The target is the ribosomal N-acetyltransferase YdaF from Gordonia. The site spans helices, strands and loops, and is addressed by a 65-residue minibinder with three helices and a C-terminal tail.

Target sequence: MGDVDELRTERLRLRQPDDGDIEAILIACQDPDIQRYTLIPVPYTRGDAEHFVHVLAPDPMSYTWTIRTLDGTFVGVVGMHTRPVGDERVTSIGYWCAAALRGRGYLGEAVTAVLDHAFTTLRIDRVRWSALVGNVYSARLAASAGFRYTGLRAETLRDRTDDVHTAVLLAVDPRTPQPWPPEVLGTSR

Starting binder sequence: KKETYLEIMPKYIKNITKEQLIKIYNIVTYFGVKGGKYEDLSKEQKELVKIYEDYIKKYSYFFSF

In the starting complex, binder helix 1 lies against target H51, H54 and V55, and helix 2 against target P60, M61 and P84. Helix 3 reaches from target H51 to H81 and R83, while the tail runs alongside target Y95. All structures and binding effects described here are computed rather than measured, and may not hold in an experiment.

Step 1 substitutes I to L at position 56, in binder helix 3, where the isoleucine rests against target H81. Swapped into the starting design, the change is not predicted to alter binding. Leucine keeps the H81 contact, suggesting that either branching pattern fits. I56 is retained.

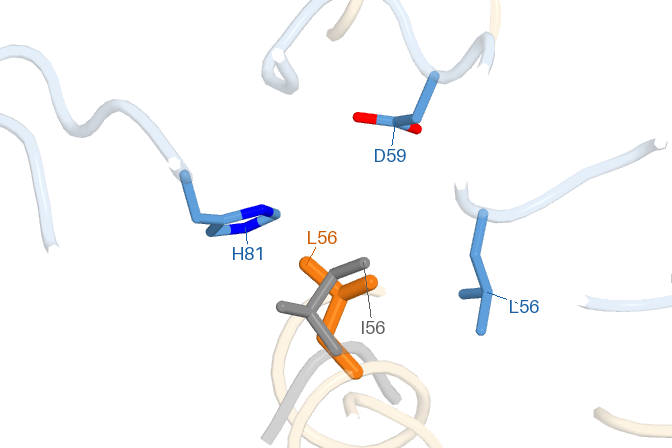
I to L at position 56 beside target L56, D59 and H81, with the old side chain in gray, the new one in orange and target residues in blue. Here and below, any dashes link polar atoms that lie close in one sampled model; a bond that most other predictions lack is treated as absent in the text.

Step 2 changes T to S at position 29, a helix 2 residue that only grazes target P60. Applied to the best design so far, the substitution is computed to be binding-neutral. Serine is just as peripheral, so the missing methyl group probably contributes little. T29 stays.

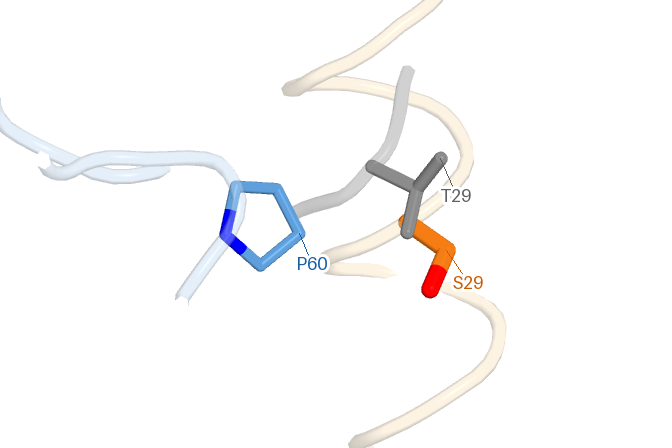
T to S at position 29, next to target P60.

Step 3 introduces V to R at position 33, in helix 2, where valine makes only marginal contact with target M1. Once this is made, the binder is expected to grip the target more tightly. Arginine hydrogen-bonds to the backbone of target G2, P60 and S62 and lies against G2, P60 and Y63. Binder G32 also gains a backbone hydrogen bond to target Y63, while binder I56 leaves target H81. The long side chain, tipped with several hydrogen-bond donors, likely bridges backbone groups that valine can neither reach nor bond to. R33 is carried forward.

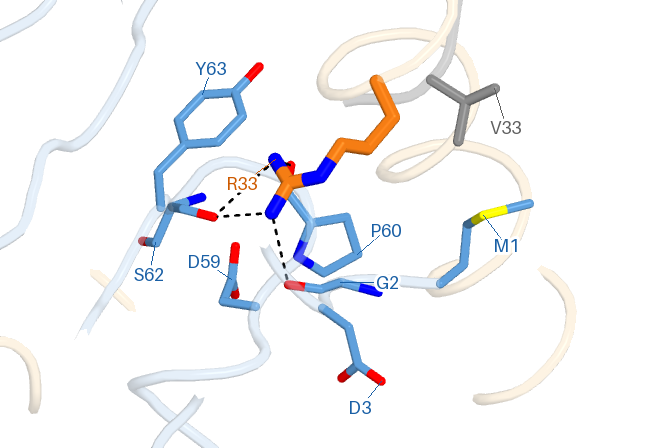
V to R at position 33, with target M1, G2, D3, P60, S62 and Y63.

Step 4 makes Y to F at position 59, in helix 3, where tyrosine brushes target H51 and L56. In the best design so far, the swap leaves predicted binding unchanged. Phenylalanine settles against target H51, and the hydroxyl appears dispensable. Y59 is kept.

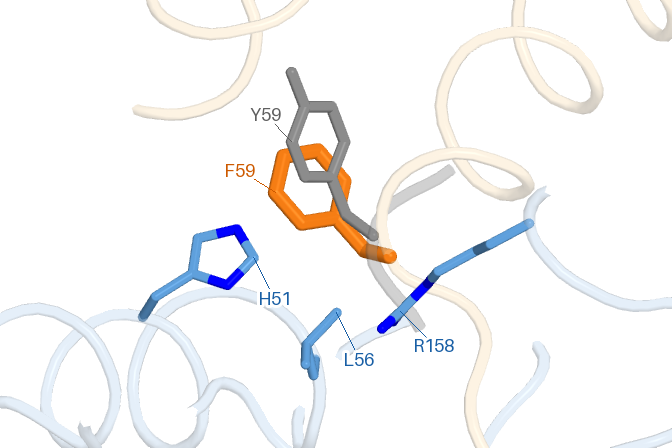
Y to F at position 59, with target H51, L56 and R158.

Step 5 substitutes V to A at position 28, where helix 2 meets target P60 and M61. The substitution is modelled as neutral for binding. Alanine still touches both residues, which suggests that the full bulk of valine is unnecessary. The change is not adopted.

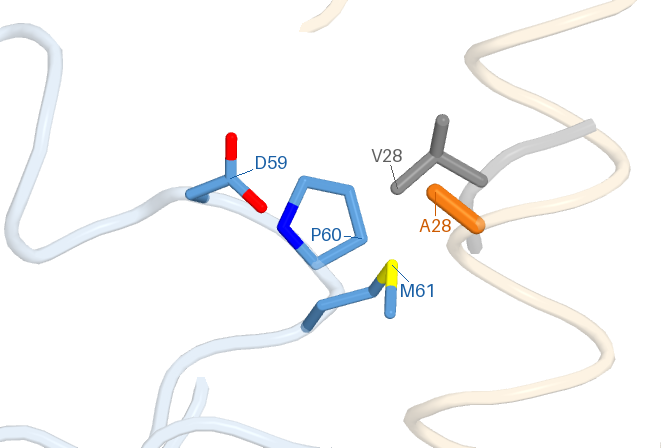
V to A at position 28, near target D59, P60 and M61.

Step 6 changes F to W at position 65, the binder's C-terminus. The phenylalanine sits among target D33, I34, Y37, R102 and Y137, and its backbone pairs with that of target Y95 and C97. With tryptophan, the binder is predicted to hold the target about as tightly as before. The larger ring preserves these contacts and adds target N135, apparently to no advantage. F65 remains.

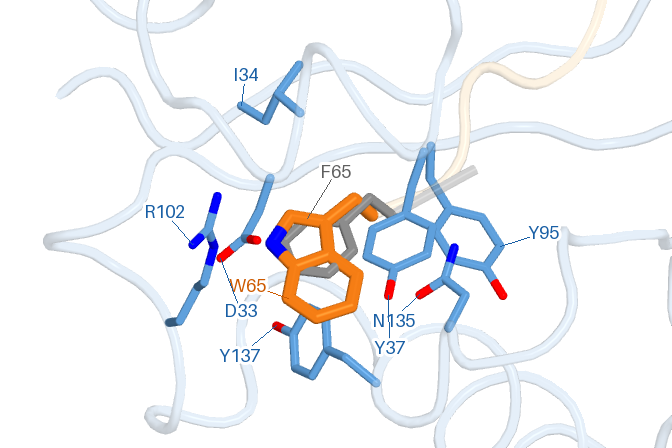
F to W at position 65, among target D33, I34, Y37, Y95, R102, N135 and Y137.

Step 7 introduces F to L at position 31, in helix 2, where the ring contacts target M61 and P84 and the backbone hydrogen-bonds to target R89. Swapped into the best design so far, the change greatly boosts predicted binding. Leucine retains M61 and P84 without the R89 bond. Elsewhere, binder K37 forms a salt bridge with target D87, and binder I56 and K57 meet target H81 and L157, respectively. A smaller aliphatic side chain may let the whole binder seat better, although the local contacts do not explain the size of the gain. L31 is carried forward.

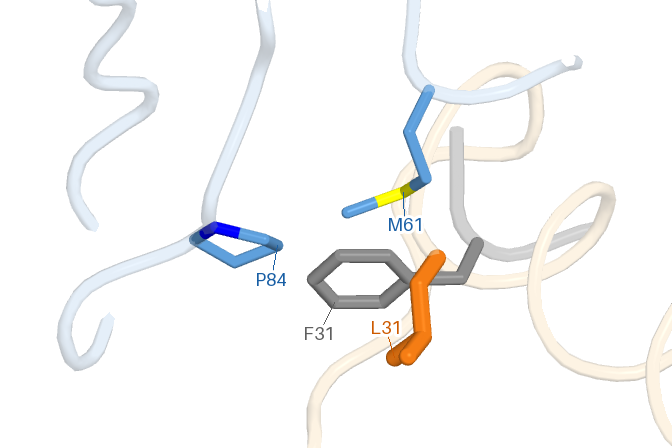
F to L at position 31, beside target M61 and P84.

Step 8 makes R to K at position 33. The arginine now hydrogen-bonds to the backbone of target M1, G2, D3, P60 and S62. Applied to the best design so far, the substitution is predicted to disfavor binding. Lysine lies against target P60 and Y63 but keeps only the S62 bond, and binder G32 loses its bond to target Y63. Since both side chains are positive, the guanidinium group's spread of donors probably matters more than charge alone. R33 stays.

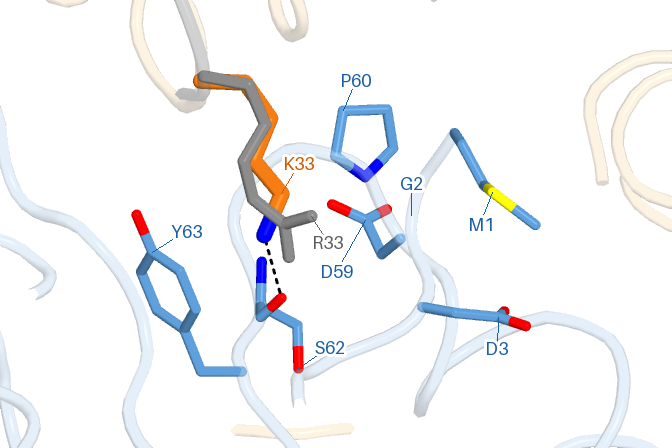
R to K at position 33, with target M1, G2, D3, P60, S62 and Y63.

Step 9 substitutes S to Y at position 64, in the tail, where serine touches target Y95 and makes a backbone hydrogen bond to target N135. After this change, the expected grip is about the same. Tyrosine instead meets target L39, E155 and L157, while binder F65 loses its backbone pairing with target C97. The gains and losses may cancel. S64 is retained.

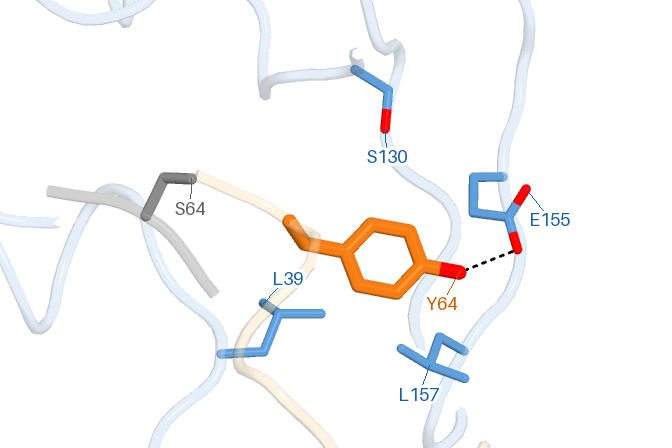
S to Y at position 64, with the old binder laid onto the new pose near target L39, S130, E155 and L157.

Step 10 changes Y to R at position 55, in helix 3, where tyrosine hydrogen-bonds to target H51 and rests on H51 and L56. The swap impairs computed binding. Arginine finds no stable partner on the target, and binder I56 and K57 lose their contacts with target H81 and L157. A flexible, charged chain seems a poor replacement for the ring on this partly nonpolar surface. Y55 is kept.

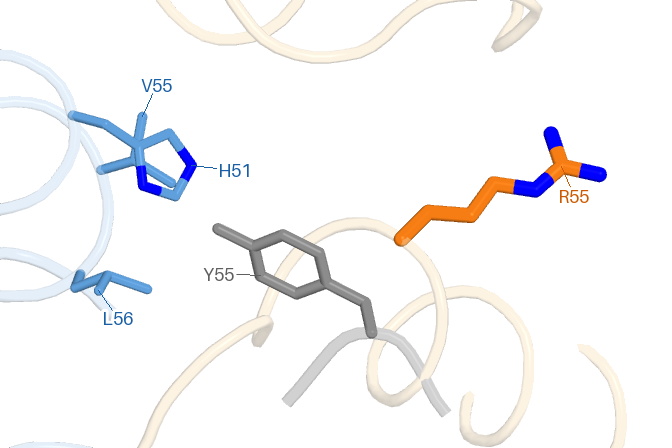
Y to R at position 55, near target H51, V55 and L56.

Step 11 introduces F to N at position 65, replacing the ring held among target D33, I34, Y37, R102 and Y137. The substitution is predicted to be binding-neutral. Asparagine only skims the target, while binder Y59 and Y61 gain hydrogen bonds to target R158 and Y44, respectively. Rearrangement around the tail may compensate for the lost ring. F65 remains.

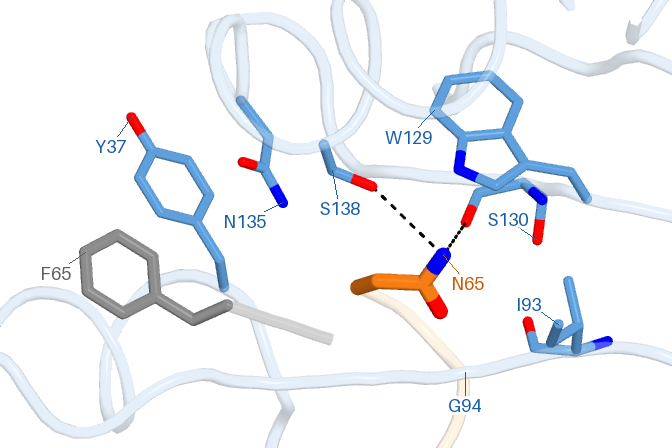
F to N at position 65, with the old binder laid onto the new pose near target Y37, N135 and S138.

Step 12 makes S to L at position 64, where the serine contacts target Y95 and N135. With leucine in place, the binder is expected to grip about as tightly as the best design so far. Leucine lies against target L39 and L157, and binder F65 again loses its pairing with target C97. As with tyrosine, the tail seems to exchange one set of contacts for a comparable one. S64 stays.

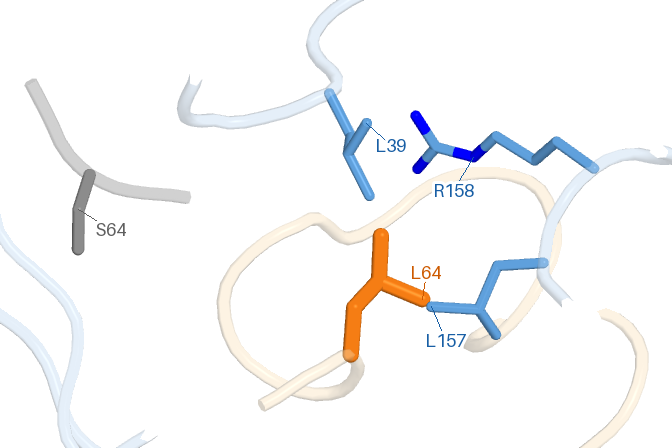
S to L at position 64, with the old binder laid onto the new pose near target L39, L157 and R158.

Step 13 substitutes G to Y at position 32, in helix 2, where the glycine backbone hydrogen-bonds to target Y63. Swapped in, the change severely impairs predicted binding. Tyrosine contacts target M61, T82 and P84, but the Y63 bond disappears, binder V28 and L31 lose target M61, and binder K1 loses its salt bridge with target D3. The ring probably acts as a wedge where glycine allows a close approach. G32 is retained.

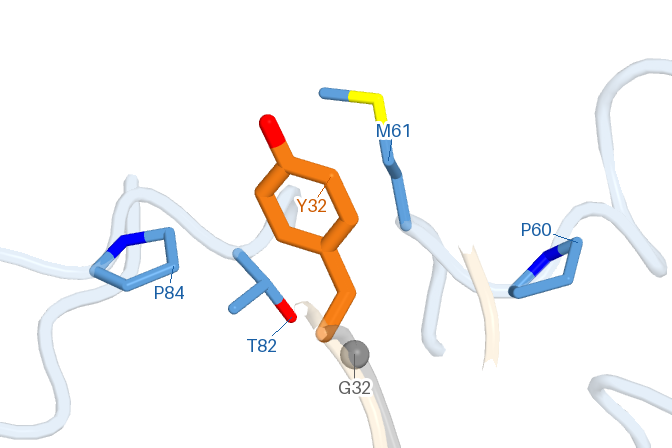
G to Y at position 32, with target P60, M61, T82 and P84.

Step 14 changes Y to M at position 55, whose tyrosine engages target H51 and L56. Applied to the best design so far, the substitution is computed to disfavor binding strongly. Methionine makes no lasting target contact, and binder K57 and K58 lose target L157 and R158, respectively. Together with the arginine result, this suggests that neither length nor hydrophobicity replaces tyrosine, though the roles of its ring and hydroxyl are not separated. Y55 stays.

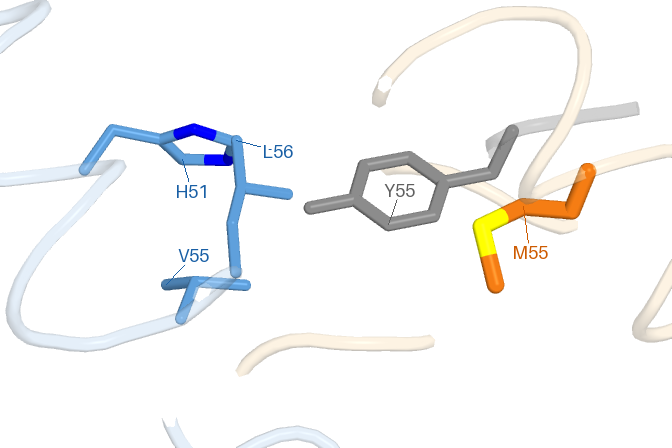
Y to M at position 55, near target H51, V55 and L56.

Step 15 introduces V to T at position 28, where valine lies on target P60 and M61. Once this is made, the binder is predicted to grip more tightly than the best design so far. Threonine touches the same residues, and binder R33 no longer rests on target P60, so the contacts do not explain the gain. Because alanine is neutral here, a hydroxyl on a valine-like shape may be what suits the edge of this target loop. T28 is carried forward.

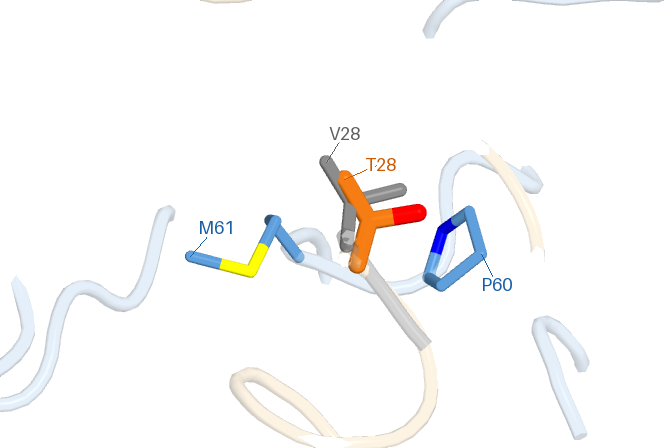
V to T at position 28, beside target P60 and M61.

Step 16 makes I to M at position 56, where isoleucine contacts target H81. The swap does not alter modelled binding. Methionine only brushes target L56, D59, S62 and H81. With leucine also neutral, the exact shape of this nonpolar side chain appears unimportant. I56 is kept.

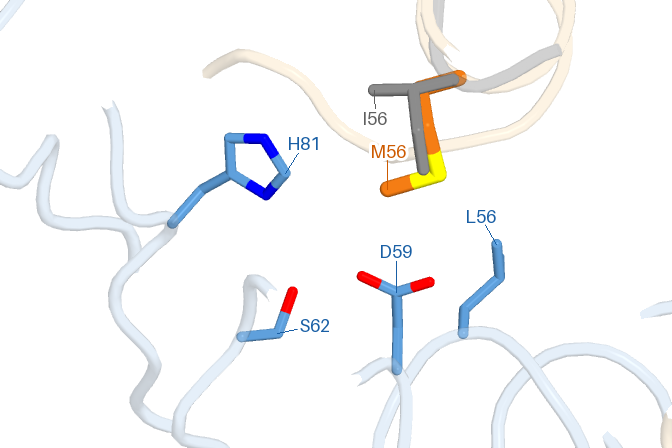
I to M at position 56, with target L56, D59, S62 and H81.

The best design overall combines V to T at position 28, F to L at position 31 and V to R at position 33, all in helix 2. It is predicted to bind far better than the starting design, and its interface is modelled with confidence.

Final binder sequence: KKETYLEIMPKYIKNITKEQLIKIYNITTYLGRKGGKYEDLSKEQKELVKIYEDYIKKYSYFFSF

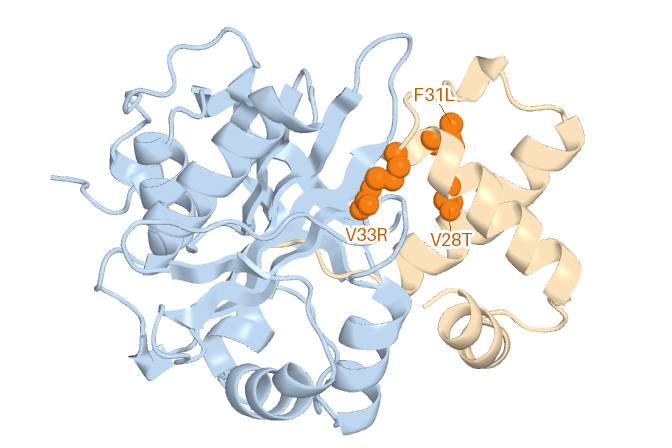
The whole final complex, with the target in pale blue, the binder in pale orange and side chains that differ from the start as orange spheres.

The predictions favor a binder whose helix 2 fits closely against target P60 to Y63 and the target's N-terminus. On the binder, this means threonine at position 28, leucine rather than phenylalanine at 31, glycine at 32 to leave room, and arginine at 33 to donate hydrogen bonds to the target backbone. In helix 3, they favor tyrosine at position 55, set against target H51 and L56. Binder positions 29, 56, 59, 64 and 65 tolerate the substitutions tried without predicted benefit, even where contacts are extensive. The changes to avoid are a bulky ring at 32, lysine in place of arginine at 33, and a flexible chain such as arginine or methionine at 55.